# Nanobody swaps against an acyl carrier protein

The target is an acyl carrier protein from Photorhabdus luminescens.

Target sequence: MNQLEIVARESLVASLTISITAQAISLQENMSDAYGLTSLNKVLFITSLCNKMKIDLSRFTEDDLENMRTLGNVIDILSAHAAT

Starting nanobody binder, numbered sequentially along the chain: QVQLQESGGGLVQAGGSLRLSCTTSGLISGLLQISWFRQAPGEEREFVGAIVPQWGFTDYADSVKGRFTISRDNAKNTFYLQMNSLKTEDTAVYYCAAKVISDDPSGEFYEYWGQGTQVTVSS

The two are predicted to dock like this:
């Protein structure tokens, strides 16, 4: 498990109101449906994750945020930005 | 240590407007969110609204949507709560709170609270 996925899992858990372990998070589940992630907490989660990974948040669009429905989506989108 | 100070509270008639300010102790490195909460006597503290400054994203409780607006003074360490069309049920102590990124690998945030400012809406 790479560093981005580790930090992403931990950051998501910290932004949720339910009790769940980082290891129990599915990469394929819709985060709102499965874990109750609100729009506000999603923005907090992404902002915190980008700050911790030193990824430039200003490079993301509103469409990128909309497409971040699963944790797998988040990891893929952030990995693509880090590669460029 | 982050310090927050609310101001702008007071007595206002129903239908009126009031603007609250939340001033931070200098620029906050790692600021993620500024939130407003309110608490009437004998009631639980209620979320009013929040701004995530890096995105310009705002969110509001249903009870205040369309009447309250959160904004930031770009030149100053100040966040505003503009309250329009005030109702007597808006009477409460209003608090601002800040969530600041933590170095903790568990992803925890530091949370700081102001002392509160009283808003009283008379009929």
């Amino acid at each position: 498990m790479n560093q981005l996925e580790i930090v992403a899992r931990e950051s998501l858990v910290a932004s949720l109101t339910i009790s769940i372990t980082a290891q129990a998070i599915s990469l394929q589940e819709n985060m709102s449906d499965a874990y109750g992630l609100t729009s506000l907490n999603k923005v907090l989660f992404i902002t915190s994750l980008c700050n911790k990974m030193k990824i430039d948040l200003s490079r993301f669009t509103e469409d990128d945020l909309e497409n971040m429905r699963t944790l797998g989506n988040v990891i893929d989108i952030l990995s693509a930005h880090a590669a460029t | 240590q982050v310090q927050l100070q609310e101001s702008g509270g007071g007595l206002v008639q129903a239908g009126g407007s009031l603007r609250l300010s939340c001033t931070t102790s200098g620029l906050i490195s790692g600021l993620l969110q500024i939130s407003w909460f309110r608490q009437a006597p004998g009631e639980e503290r209620e979320f009013v609204g929040a701004i995530v400054p890096q995105w310009g994203f705002t969110d509001y409780a249903d009870s205040v949507k369309g009447r309250f607006t959160i904004s930031r003074d770009n030149a100053k360490n100040t966040f505003y709560l503009q309250m329009n069309s005030l109702k007597t049920e808006d009477t409460a102590v209003y608090y601002c709170a800040a969530k600041v990124i933590s170095d903790d690998p568990s992803g925890e945030f530091y949370e700081y609270w102001g002392q509160g400012t009283q808003v009283t809406v008379s009929s």

All structures, and all verdicts on whether binding rises, falls or holds, are computed rather than measured.

## CDR1

Q: In the binder's CDR1 loop, Gln33 rests against target Leu40. Does methionine in place of Gln33 make the modelled association less stable?

A: No, it becomes more stable in the model. Met33 reaches both Leu40 and Leu44, and binder Asp59 now meets Leu40 too. A flexible, nonpolar side chain probably suits these leucines better than a polar amide. This design becomes the template, the best so far, on which further swaps are made.

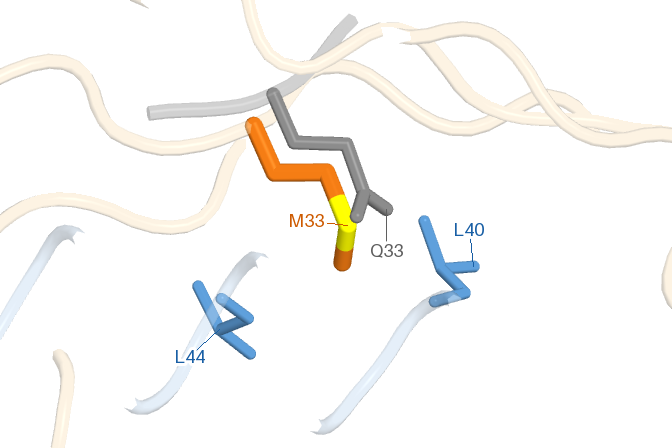
Methionine in place of Gln33 beside target Leu40 and Leu44, with the old side chain gray, the new one orange and target residues blue. In every panel, a dashed line is a polar contact in that particular model; a bond that most other predictions lack is treated as absent in the text.

## CDR3 and the target around Ala14

Q: Binder Phe109 packs against target Ala14, Leu44 and Ser48. Does tyrosine in its place undermine what the template does well?

A: Yes, predicted binding weakens. Tyr109 has no lasting contact with the target. Its added hydroxyl may be hard to accommodate on this largely nonpolar patch, and Phe109 stays.

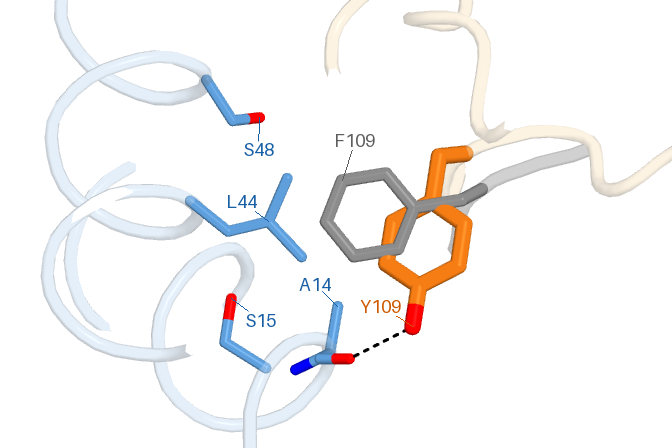
Tyrosine in place of Phe109, with target Ala14, Ser15, Leu44 and Ser48.

Q: Binder Gly107 just grazes target Glu10, Ala14 and Lys52. Is tryptophan in its place expected to increase affinity?

A: No, a decrease is expected. Despite its size, Trp107 finds no steady partner. The loop may need glycine's small size or backbone freedom here.

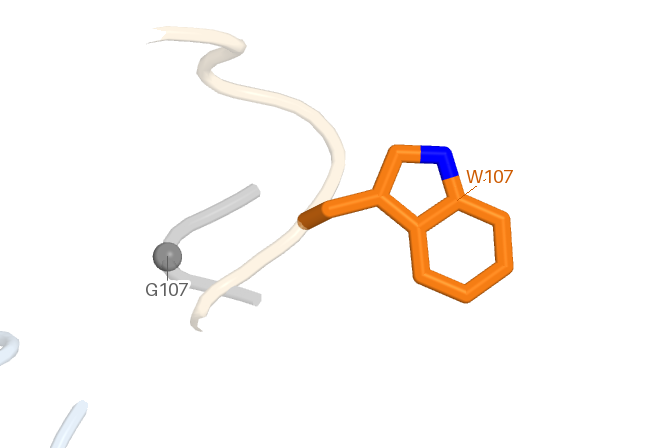
Tryptophan in place of Gly107, with the old binder overlaid on the new pose.

## CDR2

Q: Binder Gln54 lies against target Thr47 and hydrogen-bonds to Asn51. With isoleucine in its place, would the binder hold on more firmly?

A: No, less firmly, by prediction. Ile54 touches target Leu57 instead. Its side chain cannot hydrogen-bond, and the new nonpolar contact apparently fails to repay the loss.

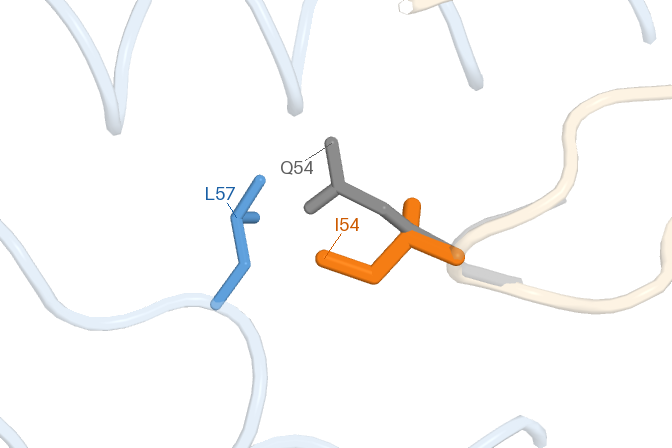
Isoleucine in place of Gln54 near target Leu57, with the old binder overlaid on the new pose.

Q: Binder Asp59 sits against target Leu40. Is the binder worse than the template with arginine in place of Asp59?

A: Yes, it is predicted to bind far worse. The model no longer settles on a reliable arrangement of the two proteins, so contacts cannot explain the result. Extra length or reversed charge could be responsible.

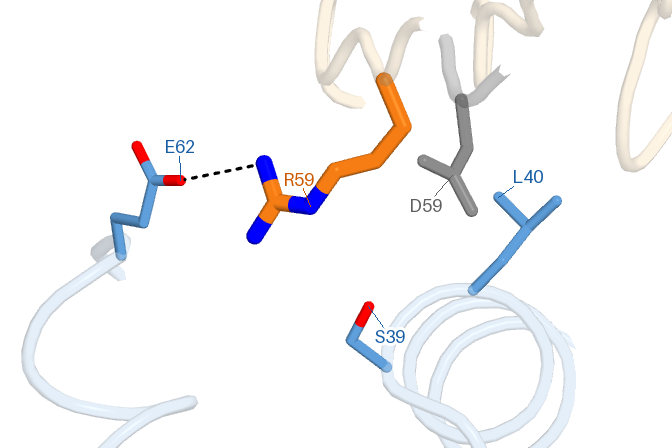
Arginine in place of Asp59, with target Ser39, Leu40 and Glu62.

## The middle of CDR3

Q: Binder Ser106 only brushes target Glu10. Briefly: tyrosine in place of Ser106, and binding?

A: The swap impairs predicted binding. Tyr106 likewise only brushes Glu10, so the contacts offer no explanation. A large ring may simply sit poorly in this loop.

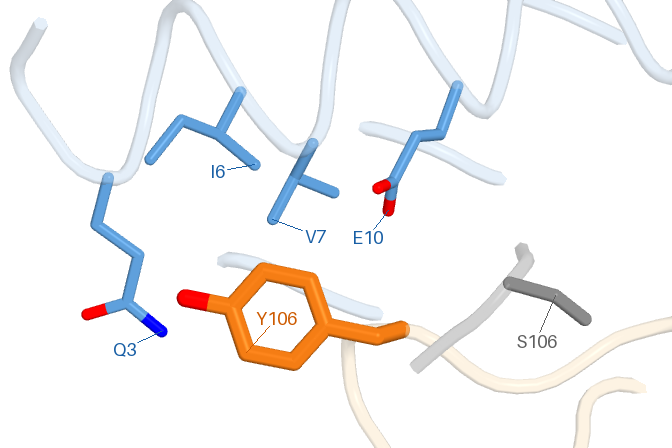
Tyrosine in place of Ser106 with target Gln3, Ile6, Val7 and Glu10, the old binder overlaid on the new pose.

Q: Does threonine in place of the same Ser106, at the edge of target Glu10, make the association less stable?

A: No, computed stability is about the same. Thr106 keeps the faint contact, while binder Trp55 picks up target Ile46. Another small hydroxyl-bearing residue seems tolerable, but the template keeps serine.

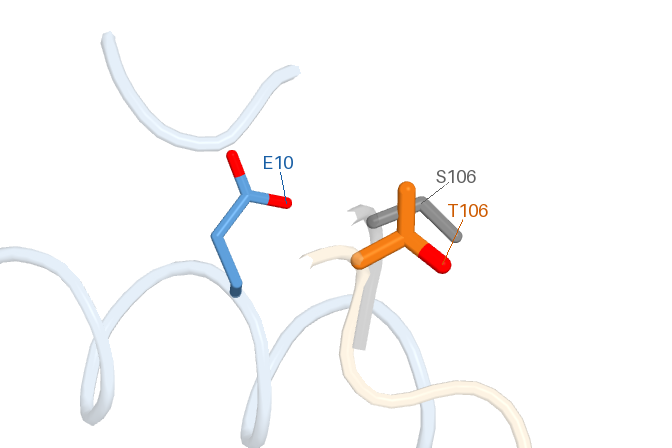
Threonine in place of Ser106, with target Glu10.

Q: Binder Pro105 also makes only glancing contact with target Glu10. Does glycine in its place undermine the template?

A: No, it builds on it, with better predicted binding. The binder shifts on the target, bringing Gly105 lightly against Asn51 and Lys52. Binder Leu32 gains target Val43, and binder Gln54 and Trp55 hydrogen-bond to the backbone of target Leu57 and Phe60, respectively. Removing proline's rigid ring probably lets the loop, and with it the whole binder, settle differently. Gly105 enters the template.

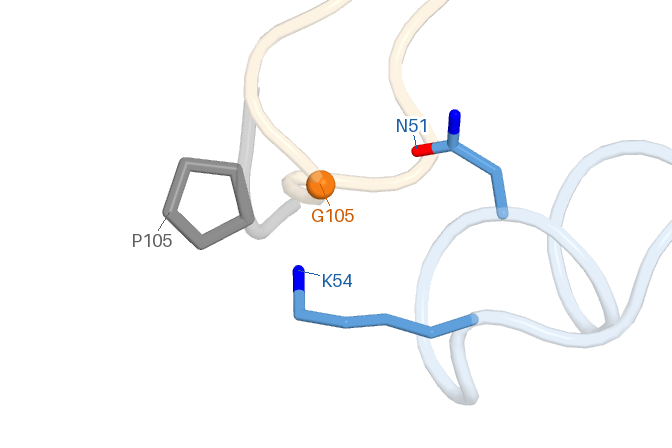
Glycine in place of Pro105 with target Asn51 and Lys54, the old binder overlaid on the new pose.

## CDR2 and CDR3 together

Q: Binder Phe57 packs against target Leu40, and binder Gly105 skims Asn51 and Lys52. Are leucine in place of Phe57 and phenylalanine in place of Gly105 expected to increase affinity?

A: Yes, an increase is expected. Leu57 lightly touches Ser39, Leu40 and Val43, while Phe105 lies against Lys54, plausibly along the lysine's hydrocarbon stem. This round cannot separate the two contributions, and both swaps join the template.

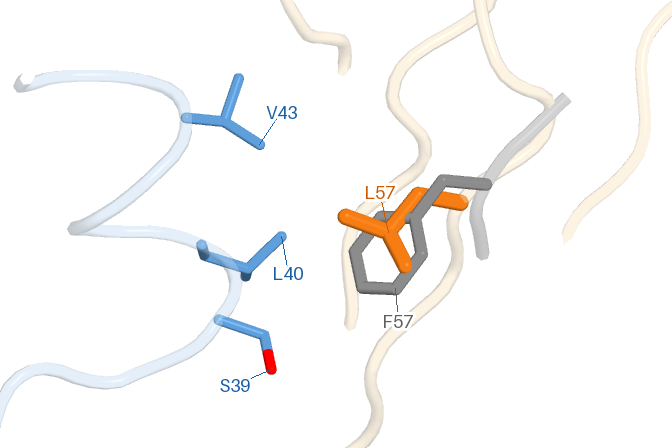
Leucine in place of Phe57, with target Ser39, Leu40 and Val43.

## CDR3 along the target helix

Q: Binder Ile101 contacts target Thr47 and Asn51, and binder Phe109 now covers Leu44, Thr47 and Ser48. Would lysine in place of Ile101, with methionine in place of Phe109, give a firmer hold?

A: No, the predicted hold is far weaker. Lys101 keeps only Thr47, while Met109 retains all of phenylalanine's partners. A charge at a packed position, the loss of a flat ring, or both could be costly.

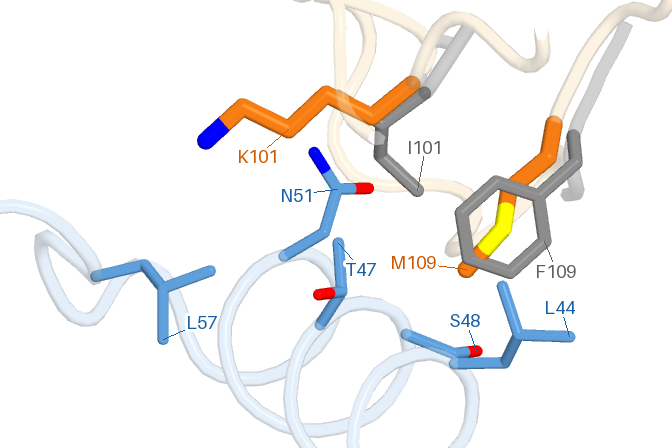
Methionine in place of Phe109 and lysine in place of Ile101, with target Leu44, Thr47, Ser48, Asn51 and Leu57.

Q: The backbone of binder Gly107 now hydrogen-bonds to target Ser48 and Asn51. Is the binder worse with threonine in place of Gly107?

A: Yes, far worse in the prediction. Thr107 gives up those bonds and rests on Glu10. Elsewhere, binder Leu32 loses Val43, Met33 loses Leu40, and Trp55 loses its bond to Phe60. As with tryptophan, a side chain here seems to interfere with the loop's fit, and the disturbance spreads across the interface.

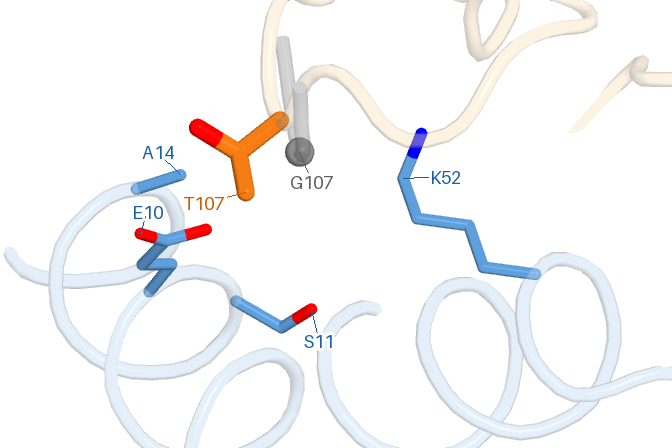
Threonine in place of Gly107 with target Glu10, Ser11, Ala14 and Lys52, the old binder overlaid on the new pose.

## Around target Leu40 and Leu44

Q: Binder Asp59 still leans on target Leu40. Briefly: glutamate in its place, and binding?

A: No real effect is predicted. Glu59 keeps the Leu40 contact and adds a hydrogen bond to Ser39. That bond may merely replace one to water. Either acidic residue appears acceptable, and Asp59 stays.

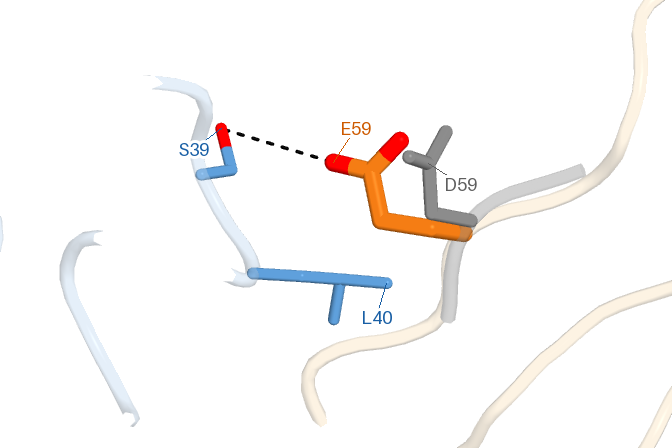
Glutamate in place of Asp59, with target Ser39 and Leu40.

Q: Binder Asp59 meets target Leu40, and binder Phe109 spans Leu44, Thr47 and Ser48. Do glycine in place of Asp59 and leucine in place of Phe109 make the association less stable?

A: Yes, much less stable in the model. Gly59 hardly reaches Leu40, Leu109 keeps only Leu44, and binder Trp55 loses its bond to Phe60. Both replacements are smaller, so thinner packing is a likely cause, though neither can be singled out.

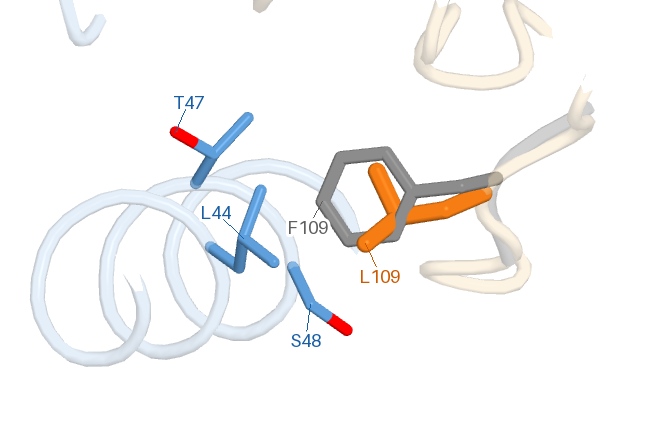
Leucine in place of Phe109, with target Leu44, Thr47 and Ser48.

## The CDR3 backbone

Q: Binder Ser106 and Gly107 both hydrogen-bond through their backbone to target Asn51, and Gly107 also to Ser48. Do histidine in place of Ser106 and aspartate in place of Gly107 undermine the template?

A: Yes, predicted binding falls sharply. Neither new residue stays in touch with the target, and the Trp55 bond to Phe60 disappears. Binder Glu108 gains a hydrogen bond to Ser48 and a salt bridge with Lys52, but these apparently cannot replace the close backbone fit.

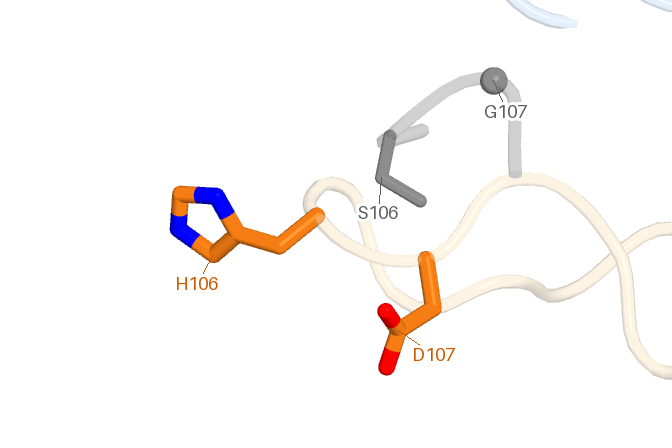
Aspartate in place of Gly107 and histidine in place of Ser106, with the old binder overlaid on the new pose.

## The start of CDR3

Q: Binder Lys99 lies against target Leu44. Is arginine in its place expected to increase affinity?

A: No, little change is expected. Arg99 touches Leu44 more faintly. Both residues are long and positively charged, which may make them interchangeable here, and lysine remains.

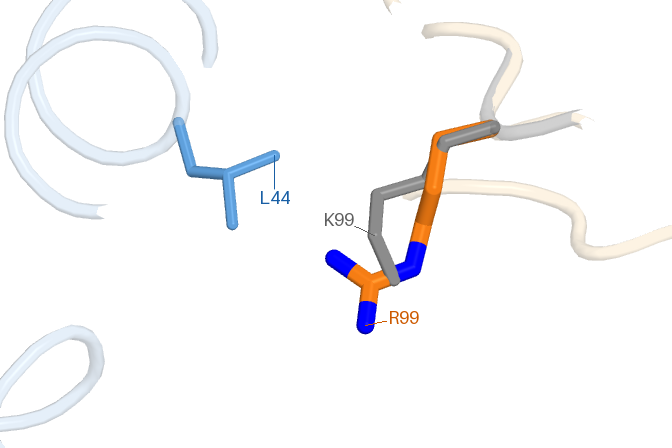
Arginine in place of Lys99, with target Leu44.

Q: Binder Val100 has no regular contact with the target. Would phenylalanine in its place make the binder hold on more firmly?

A: No, the modelled hold is about as firm as before. Phe100 is also out of contact, and binder Leu32 loses target Leu44 at no evident cost. The position probably points away from the interface, and Val100 is retained.

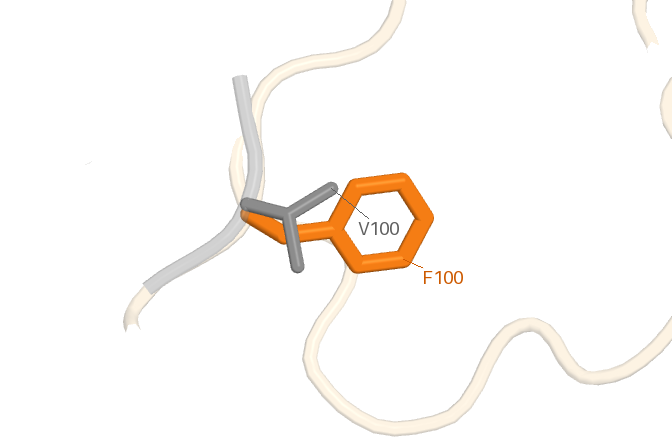
Phenylalanine in place of Val100, with no target residue close enough to draw.

## CDR3 from target Leu44 to Lys54

Q: Binder Gly107 bonds through its backbone to target Ser48 and Asn51, and binder Phe109 packs on Leu44, Thr47 and Ser48. Is the binder worse with phenylalanine in place of Gly107 and isoleucine in place of Phe109?

A: Yes, its predicted binding is far worse. Phe107 lands on Ser15, Leu44 and Ser48, while Ile109 loses contact. Binder Phe105 leaves Lys54, and Ser106 loses its bond to Asn51. The new ring takes over part of the old ring's site, seemingly at the price of displacing the loop.

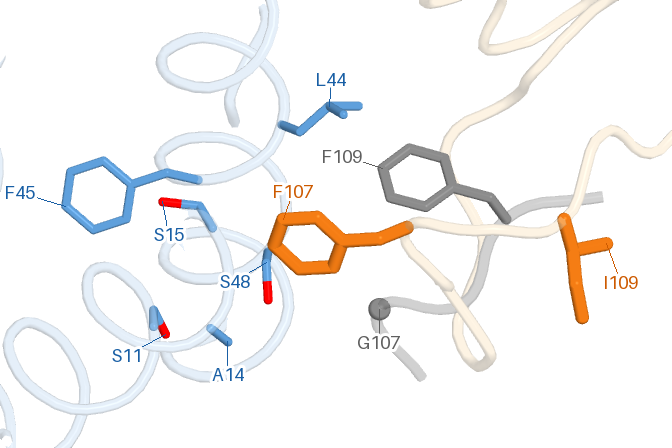
Phenylalanine in place of Gly107 and isoleucine in place of Phe109, with target Ser11, Ala14, Ser15, Leu44, Phe45 and Ser48, the old binder overlaid on the new pose.

Q: Binder Ile101 rests on target Thr47 and Asn51, and binder Phe105 on Lys54. Briefly: tyrosine in place of Ile101 plus aspartate in place of Phe105, and binding?

A: The pair greatly impairs predicted binding. Tyr101 keeps only Thr47. Asp105 still touches Lys54 and adds a backbone hydrogen bond to Asn51, but no salt bridge appears. Lost nonpolar packing at either position could account for the drop.

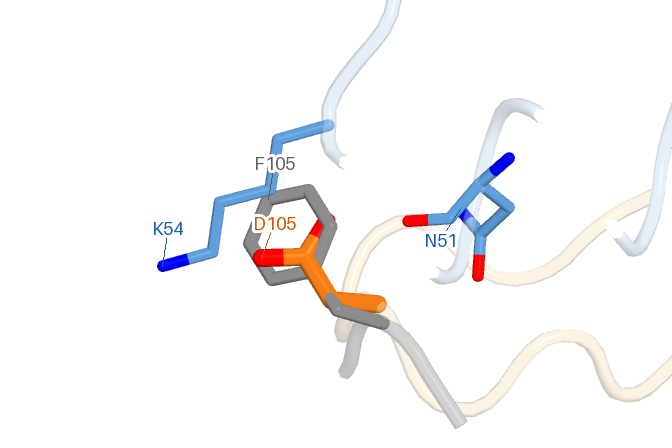
Aspartate in place of Phe105, with target Asn51 and Lys54.

## What this target wants

The best design carries methionine in place of Gln33, leucine in place of Phe57 and phenylalanine in place of Pro105, the last reached by way of glycine. It is predicted to bind far better than the starting nanobody, with a confidently modelled interface.

Its sequence: QVQLQESGGGLVQAGGSLRLSCTTSGLISGLLMISWFRQAPGEEREFVGAIVPQWGLTDYADSVKGRFTISRDNAKNTFYLQMNSLKTEDTAVYYCAAKVISDDFSGEFYEYWGQGTQVTVSS

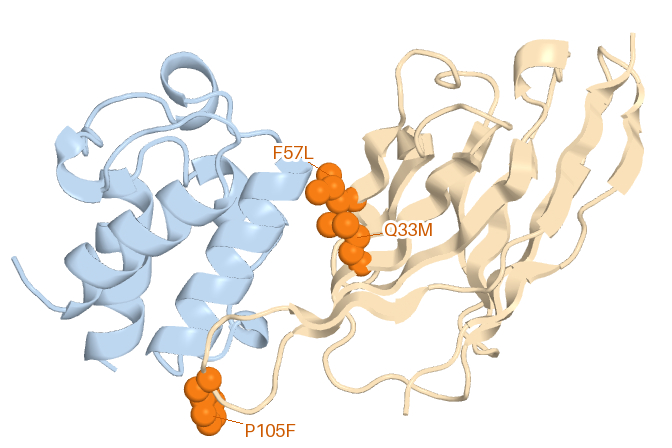
The whole final complex, with the target pale blue, the binder pale orange and side chains that differ from the start as orange spheres.

The predictions favor nonpolar cover for target Leu40, Val43, Leu44 and Thr47, supplied by binder Leu32, Met33, Phe47, Val52 and Phe109. Binder Trp55, never swapped, extends that cover to target Leu57, Thr61, Glu62 and Leu65 and bonds to the Phe60 backbone. At the binder's position 59 either acidic residue serves, and at 99 either lysine or arginine. At 54, glutamine is favored over isoleucine.

In CDR3, the predictions favor backbone hydrogen bonds from binder Ser102, Ser106 and Gly107 to target Asn51, and from Gly107 to Ser48. That fit goes with a small residue at 106, glycine at 107 and no proline at 105, where phenylalanine can rest on target Lys54. Ile101 also looks worth keeping, though it was only changed in pairs.

They argue against arginine at 59, bulk at 106, tyrosine at 109 and every side chain tried at 107. Aliphatic replacements for Phe109 also fared badly, always alongside another swap. Above all, a new hydrogen bond or salt bridge does not appear worth the loss of existing packing or backbone fit.